Side-chain replacements in a helical minibinder against CheY

A binder for this site on CheY, a chemotaxis response regulator from a Nitrospirota bacterium, faced a mixed surface. Exposed hydrophobic side chains lay beside acidic loop residues and lysines, so covering the nonpolar parts meant approaching charges of both signs.

Target sequence: MARFMIVDDSIFQRKTLEKMIVQMGWEVVAEASNGREAVERYPNSKPDLVLMDLVMPEMEGIEAVEKILELDKSAKIVVVSSMGYDEIVNKAMSLGAKQFISKPVNLGHAANIIKTVLEEGI

Starting binder sequence: QRRYEDELEEEIREIREGLEREIEKYARFLAKRYSAEERRRIMREAKKEFEEQFEEILEDIYREYEEQ

Modelled complex:
Amino acid sequence: MARFMIVDDSIFQRKTLEKMIVQMGWEVVAEASNGREAVERYPNSKPDLVLMDLVMPEMEGIEAVEKILELDKSAKIVVVSSMGYDEIVNKAMSLGAKQFISKPVNLGHAANIIKTVLEEGI
Amino acid sequence: QRRYEDELEEEIREIREGLEREIEKYARFLAKRYSAEERRRIMREAKKEFEEQFEEILEDIYREYEEQ
């Protein structure tokens, strides 16, 4: 059973992603509302994959991506970002994020992306 | 029955506030990238998706509340 951390400052978005995760038979093991919380909670929650919003108050998602990968080079991070070709998404990918999902989230499409990422790291 | 309705209403309010923040973040993204005409069309479509997801979350919450 795959284990997820959800990082997004919007409780609405976290609920949307949680619904998808539970429907797929996966588990949410941690949530965070900003990058600092994500970095603090990552080591003990031991998620198989992190869903990371890039635009958040305090510590932005780019910093969180970088810090989590410094803590665990094998971390699987899928970024969740607004539509379009955004330099911030490209930066996250260059730091080591595995894929991105655009907002508004299409749940079927997102689940397929996530399955692919989970399978590549086995 | 005492405070369950109050807790339900508070949960829904928090989720609605989260929805509004997502809509605002998306609008700010569009303002940086698109013309006013394109922004209005794109925003209309995105709002529809956000609101449909919100309605599905509400249905789940009400269903859970009623099943207690």
């Amino acid at each position: 059973m795959a284990r997820f951390m959800i990082v997004d400052d919007s409780i609405f978005q976290r609920k949307t992603l949680e619904k998808m995760i539970v429907q797929m038979g996966w588990e949410v093991v941690a949530e965070a509302s900003n990058g600092r919380e994500a970095v603090e909670r990552y080591p003990n929650s031991k998620p198989d994959l992190v869903l990371m919003d890039l635009v958040m108050p305090e510590m932005e998602g780019i910093e969180a991506v970088e810090k989590i990968l410094e803590l665990d080079k094998s971390a699987k991070i899928v970024v969740v970002s607004s539509m379009g070709y955004d330099e911030i998404v490209n930066k996250a990918m260059s730091l080591g994020a595995k894929q991105f999902i655009s907002k508004p989230v299409n749940l079927g499409h997102a689940a397929n992306i996530i399955k692919t990422v989970l399978e590549e790291g086995i | 029955q005492r405070r369950y309705e109050d807790e339900l209403e508070e949960e829904i309010r928090e989720i609605r506030e989260g929805l509004e923040r997502e809509i605002e973040k998306y609008a700010r993204f569009l303002a940086k990238r698109y013309s006013a005409e394109e922004r209005r069309r794109i925003m209309r479509e995105a709002k529809k998706e956000f609101e449909e997801q919100f309605e599905e979350i509400l249905e789940d919450i009400y269903r859970e509340y009623e099943e207690q």

The 68-residue binder met the target with two helices. All structures and binding effects described here were computed from modelled interfaces, and none was measured. Each candidate was made from, and compared with, the best design so far. Replacements always refer to the binder.

The first candidate, K25R+F50H, was predicted to bind more weakly than the start. In the first helix, K25 had formed salt bridges with target D9 and D53 and a hydrogen bond to the backbone of target V55; of these, arginine kept only the bridge to D9. In the second helix, H50 still touched target F12 and P104, but its smaller, more polar ring may have suited them less well.

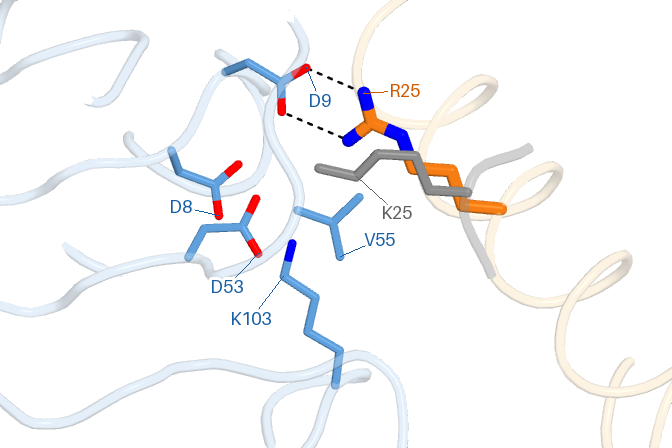
K25R near target D9, D53 and K103, with the old side chain in gray, the new one in orange and target residues in blue. Here and below, any dashes link polar atoms that lie close in one sampled model; a bond that most other predictions lack is treated as absent in the text.

E22Q+F54M also underperformed in silico. Glutamine in the first helix exchanged a salt bridge with target K103 for a hydrogen bond and lost contact with target F12 and Q13, although it removed a negative charge close to the target's aspartates. M54, in the second helix, lay against target F12 as phenylalanine had. Either replacement could have been responsible.

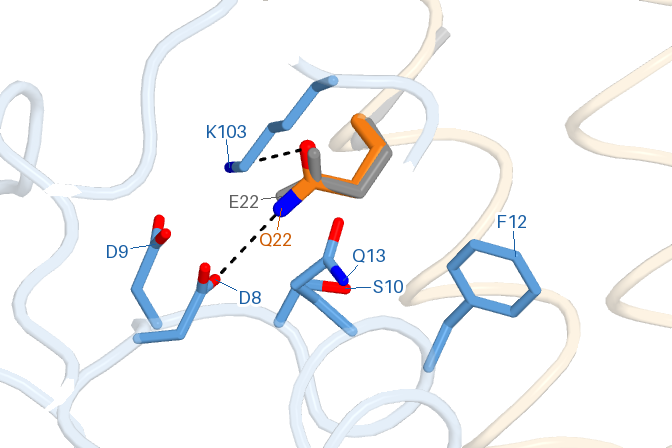
E22Q near target D8, D9, S10 and K103.

F50Y+Q53N was predicted to improve binding and became the best design so far. Y50 retained the contacts with target F12 and P104. The shorter amide of N53 still touched target F12 and T16 and hydrogen-bonded to the backbone of target V105. The new contacts arose elsewhere, between binder E49 and target N106 and between binder E56 and target K19, suggesting a subtle repositioning of the second helix.

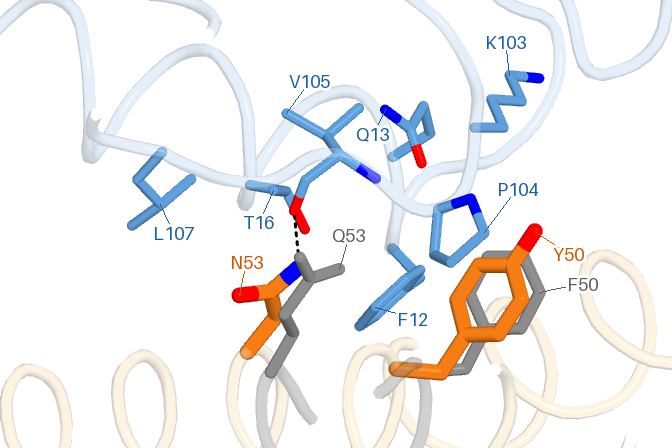
Q53N and F50Y near target F12, T16, P104 and V105.

With G18S+F29Y+E49I, predicted binding was stronger again, and all three replacements were carried forward. G18, in the first helix, had only grazed the target. Serine supplied a small polar side chain, hydrogen-bonding to target S10 and the backbone of target I11 and F12. Y29 stayed against target S82 and M83, while I49 gave up target N106 and offered target P104 a nonpolar neighbor. The serine's bonds were a plausible source of the gain, but were not tested separately.

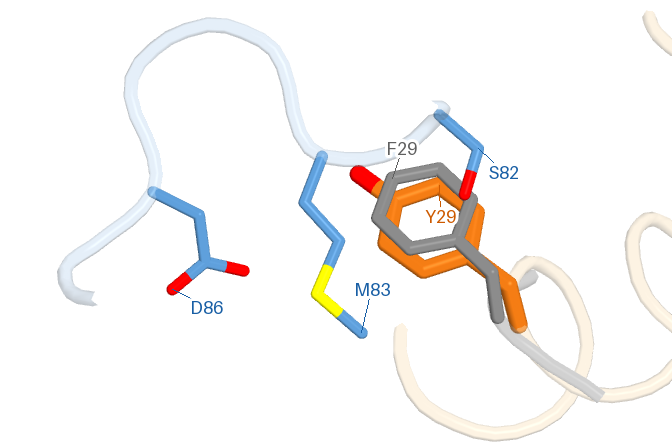
F29Y near target S82, M83 and D86.

I49Y+N53H was predicted to bind far worse. Y49 gained a hydrogen bond to the backbone of target V105, whereas position 53 lost its own and traded target T16 for L107. On the other helix, binder S18 lost its hydrogen bonds to target S10 and I11. The added rings may have shifted the binder enough to disturb these distant contacts.

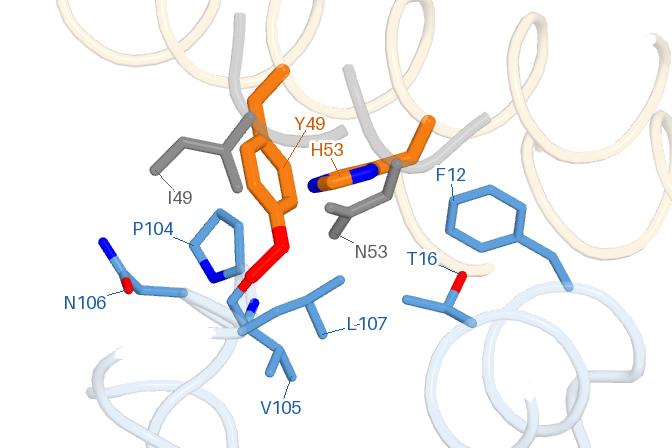
N53H and I49Y near target T16, P104, V105 and L107.

L19M+R40K left predicted binding essentially unchanged and was not kept. Methionine, flexible and similar in size to leucine, preserved the first helix's hydrophobic contact with target F12. Neither basic residue at position 40 made a steady contact with the target.

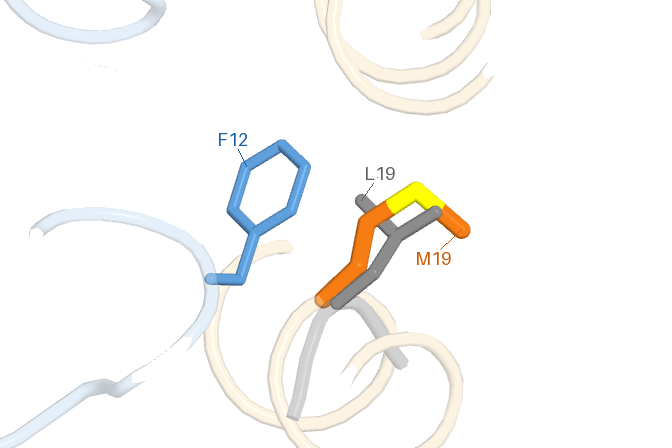
L19M beside target F12.

N53L+F54I likewise made no appreciable difference in silico and was set aside. Leucine lost the hydrogen bond to the backbone of target V105 but kept target F12 and T16 and reached L107, so nonpolar contact may have compensated. I54 remained against target F12, suggesting that an aromatic ring was not required there.

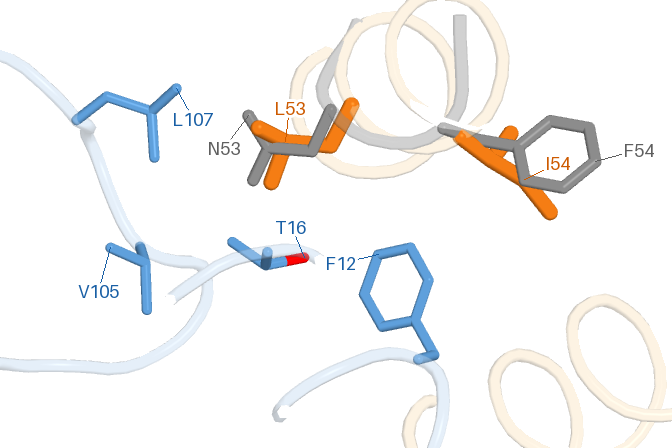
N53L and F54I near target F12, T16, V105 and L107.

E22Y+Y29T+E56P was predicted to impair binding severely. Y22 hydrogen-bonded to target D8, Q13 and K103 but could not preserve the salt bridge, and the shorter T29 no longer reached target M83. Binder E11 also lost its salt bridge with target K15. P56 still touched target K19, but proline lacks the backbone NH that a helix needs and may have distorted the second helix.

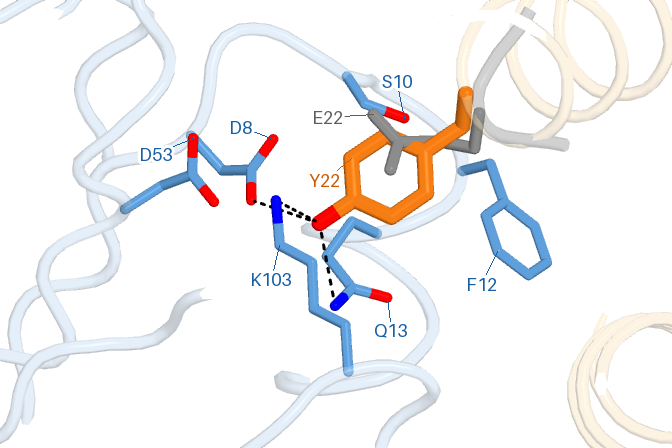
E22Y near target D8, S10, Q13 and K103.

Predicted binding was also far weaker for I15L+E22Q+I57K, for which no reliable bound arrangement emerged. Binder I15 had rested on target I11, F12 and K15, and binder I57 on target F12, K15 and T16. Lysine at position 57 would put a positive charge beside both a hydrophobic ring and another lysine, a possible cause that could not be checked against new contacts.

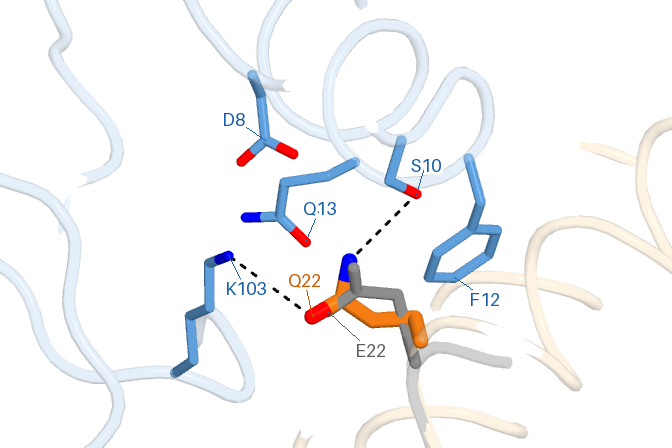
E22Q near target S10, Q13 and K103.

I15R+E22Q+I57T underperformed by a wide margin in silico. R15 left target I11 and F12 and sat near the like charge of target K15, T57 also lost target F12, and Q22 only hydrogen-bonded to target K103 in place of the salt bridge. The bridges from binder E11 and D60 disappeared, although binder E59 formed one with target K19. Withdrawing both isoleucines from the target's phenylalanine probably contributed.

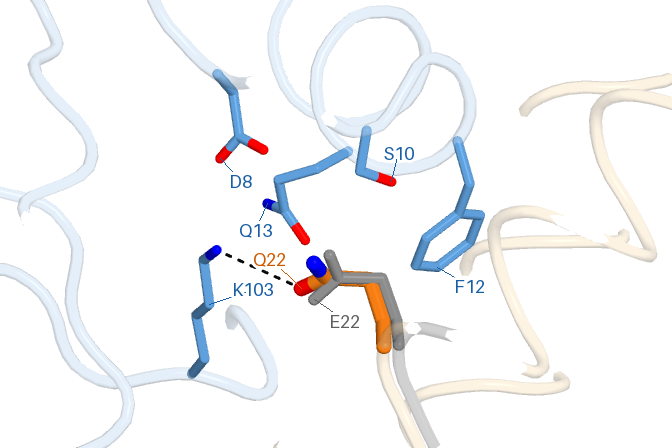
E22Q near target S10, F12 and K103.

A46W+E56P was predicted to bind much more weakly. In the second helix, A46 had fitted against target P104, and tryptophan extended to target M83 as well. However, binder Y29 lost target S82, and binder R33 lost its salt bridge with target D86. The bulky ring may have pushed this end of the interface apart, although P56, still touching target K19, could also have disrupted the helix.

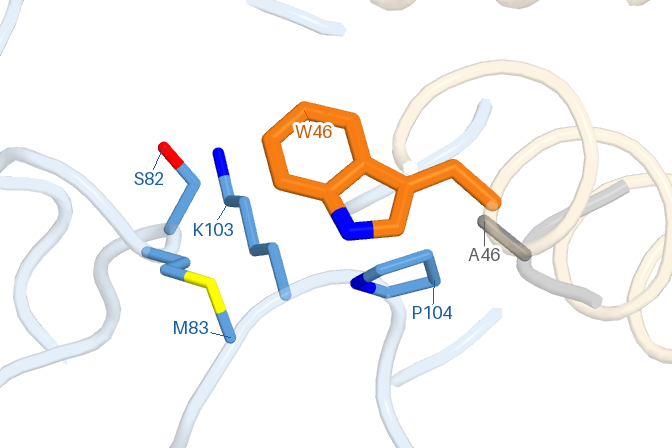
A46W near target M83 and P104.

For L19W+E22H, predicted binding was weaker. W19 maintained contact with target F12, but nearby binder I15 lost it, perhaps displaced by the larger ring. H22 touched target F12, Q13 and K103 without the glutamate's salt bridge to K103 or its hydrogen bond to target S10.

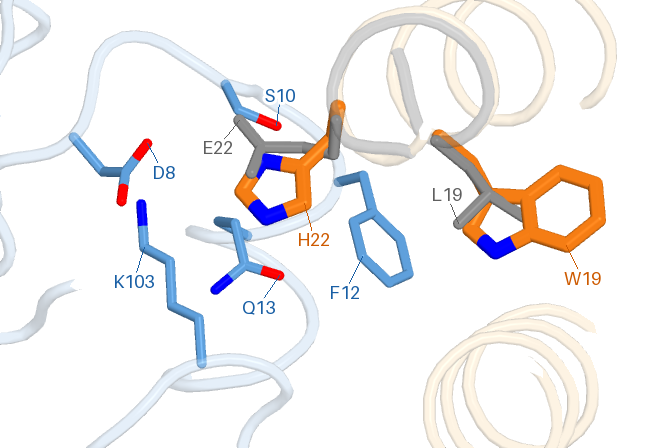
E22H and L19W near target S10, F12, Q13 and K103.

E22F+D60N was predicted to bind far worse and gave no dependable model of the complex. The replacements removed the acids that had paired with target K103 and K19, respectively. Phenylalanine would also bring a ring with no hydrogen-bonding groups among polar residues, though this explanation remained an inference.

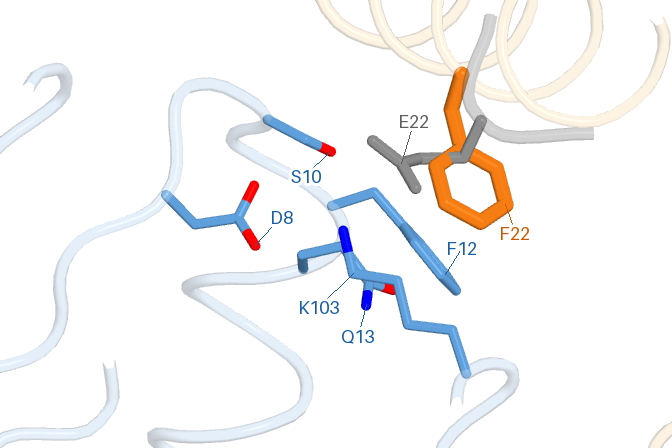
E22F, laid onto the earlier design's pose, near target D8, S10, Q13 and K103.

L19Y+A46L strongly underperformed in silico. Y19 remained against target F12, but leucine, despite being larger than alanine, made only marginal contact with target P104. Binder Y50 gained a hydrogen bond to target Q13, while binder E22 lost its bridge to target K103. As with W46, binder Y29 and R33 lost target S82 and D86, a recurrence that suggested limited room at position 46.

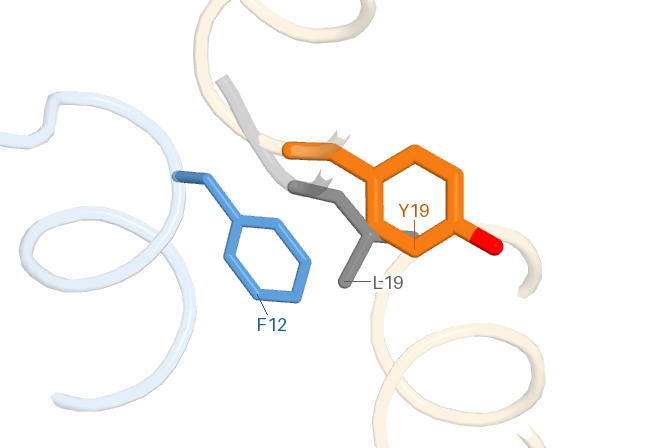
L19Y beside target F12.

E11R+I15Q+D60E was predicted to impair binding greatly, and its placement on the target was uncertain. Arginine reversed the charge that had paired with target K15, and glutamine made the hydrophobic contact at position 15 polar. E60 lengthened the acid facing target K19 but kept its charge. The first two looked more disruptive chemically, but no contacts were available to confirm this.

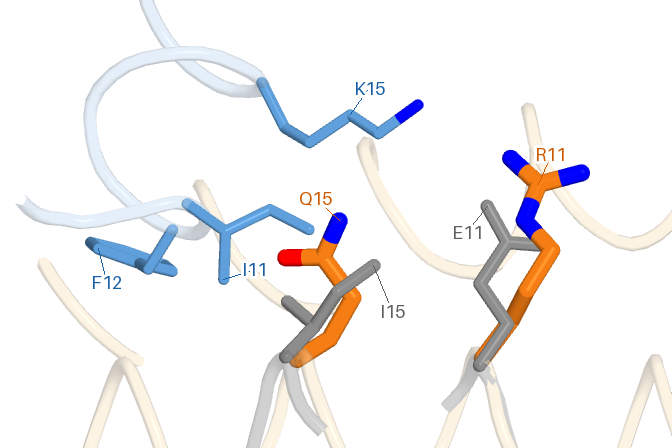
I15Q and E11R, laid onto the earlier design's pose, near target I11, F12 and K15.

E14S+Y29F+I49V was predicted to bind about as well as the best design so far and was not adopted. Serine in the first helix largely gave up the glutamate's contact with target I11. F29 kept target S82 and M83, and V49 kept target P104, suggesting that neither the tyrosine hydroxyl nor the extra carbon of isoleucine mattered much.

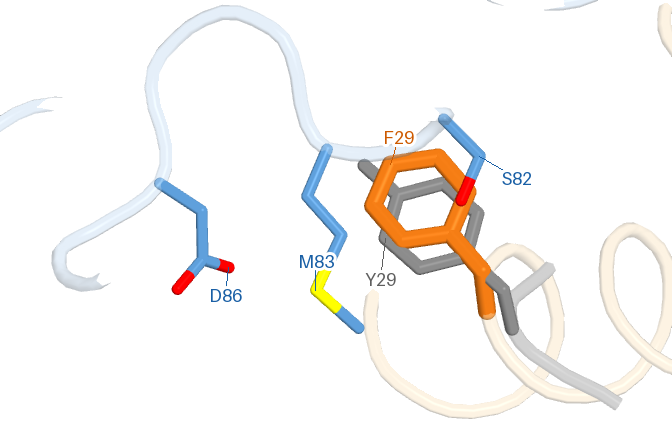
Y29F near target S82, M83 and D86.

E22Q+K25E produced no clear change in predicted binding and was not kept either. The salt bridges with target K103 and D9 were lost, with Q22 hydrogen-bonding to K103 and E25 only brushing target V55. However, binder E22 had also been close to target D8 and D9, and binder K25 to target K103. Relief of these repulsions may have offset the lost attractions.

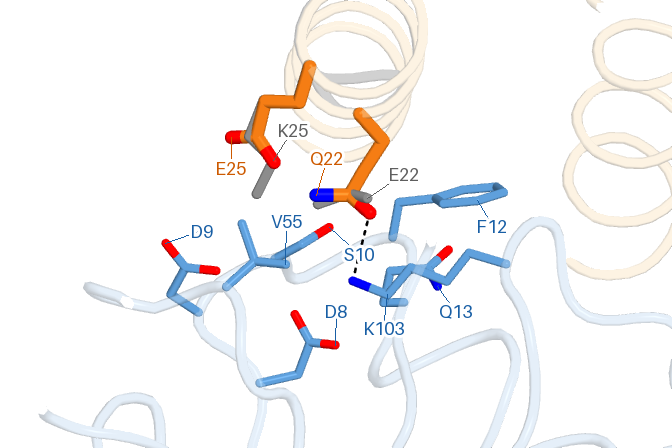
E22Q and K25E near target D8, D9, V55 and K103.

The best design overall was the fourth candidate, carrying G18S+F29Y+E49I+F50Y+Q53N. It was predicted to bind far more tightly than the start, with a confidently modelled interface.

Final binder sequence: QRRYEDELEEEIREIRESLEREIEKYARYLAKRYSAEERRRIMREAKKIYEENFEEILEDIYREYEEQ

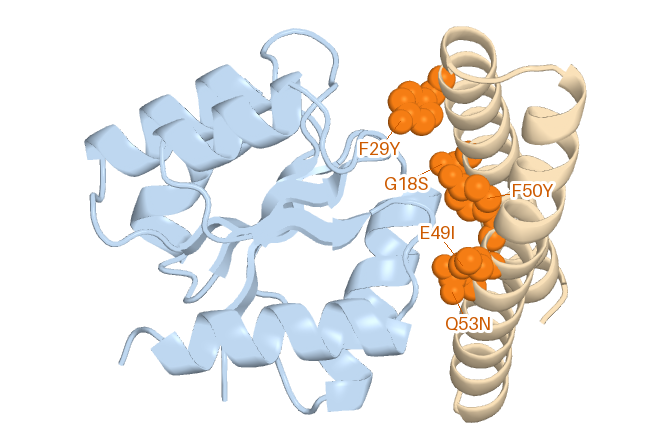
The final complex, with the target in pale blue, the binder in pale orange and side chains that differ from the start as orange spheres.

Because replacements were always combined, preferences at single positions remained inferences. The predictions favored a hydrophobic enclosure for target F12, built from binder I15, L19, Y50, F54 and I57, with methionine tolerated at 19 and isoleucine at 54. Beside it, they favored serine at binder position 18, bonding to target S10 and the adjacent backbone, and asparagine or leucine at 53. Target P104 was best covered by binder Y26 and Y50, a small A46 and isoleucine or valine at 49, while target S82 and M83 suited tyrosine or phenylalanine at 29.

Around this core, the favored design paired binder E11, R33 and D60 with target K15, D86 and K19. Binder E22 and K25 met target K103 and D9, although glutamine and glutamate together served comparably. The predictions disfavored candidates with polar or positively charged residues at binder positions 15 and 57, rings at 19 or 22, larger side chains at 46, rings at both 49 and 53, or proline at 56.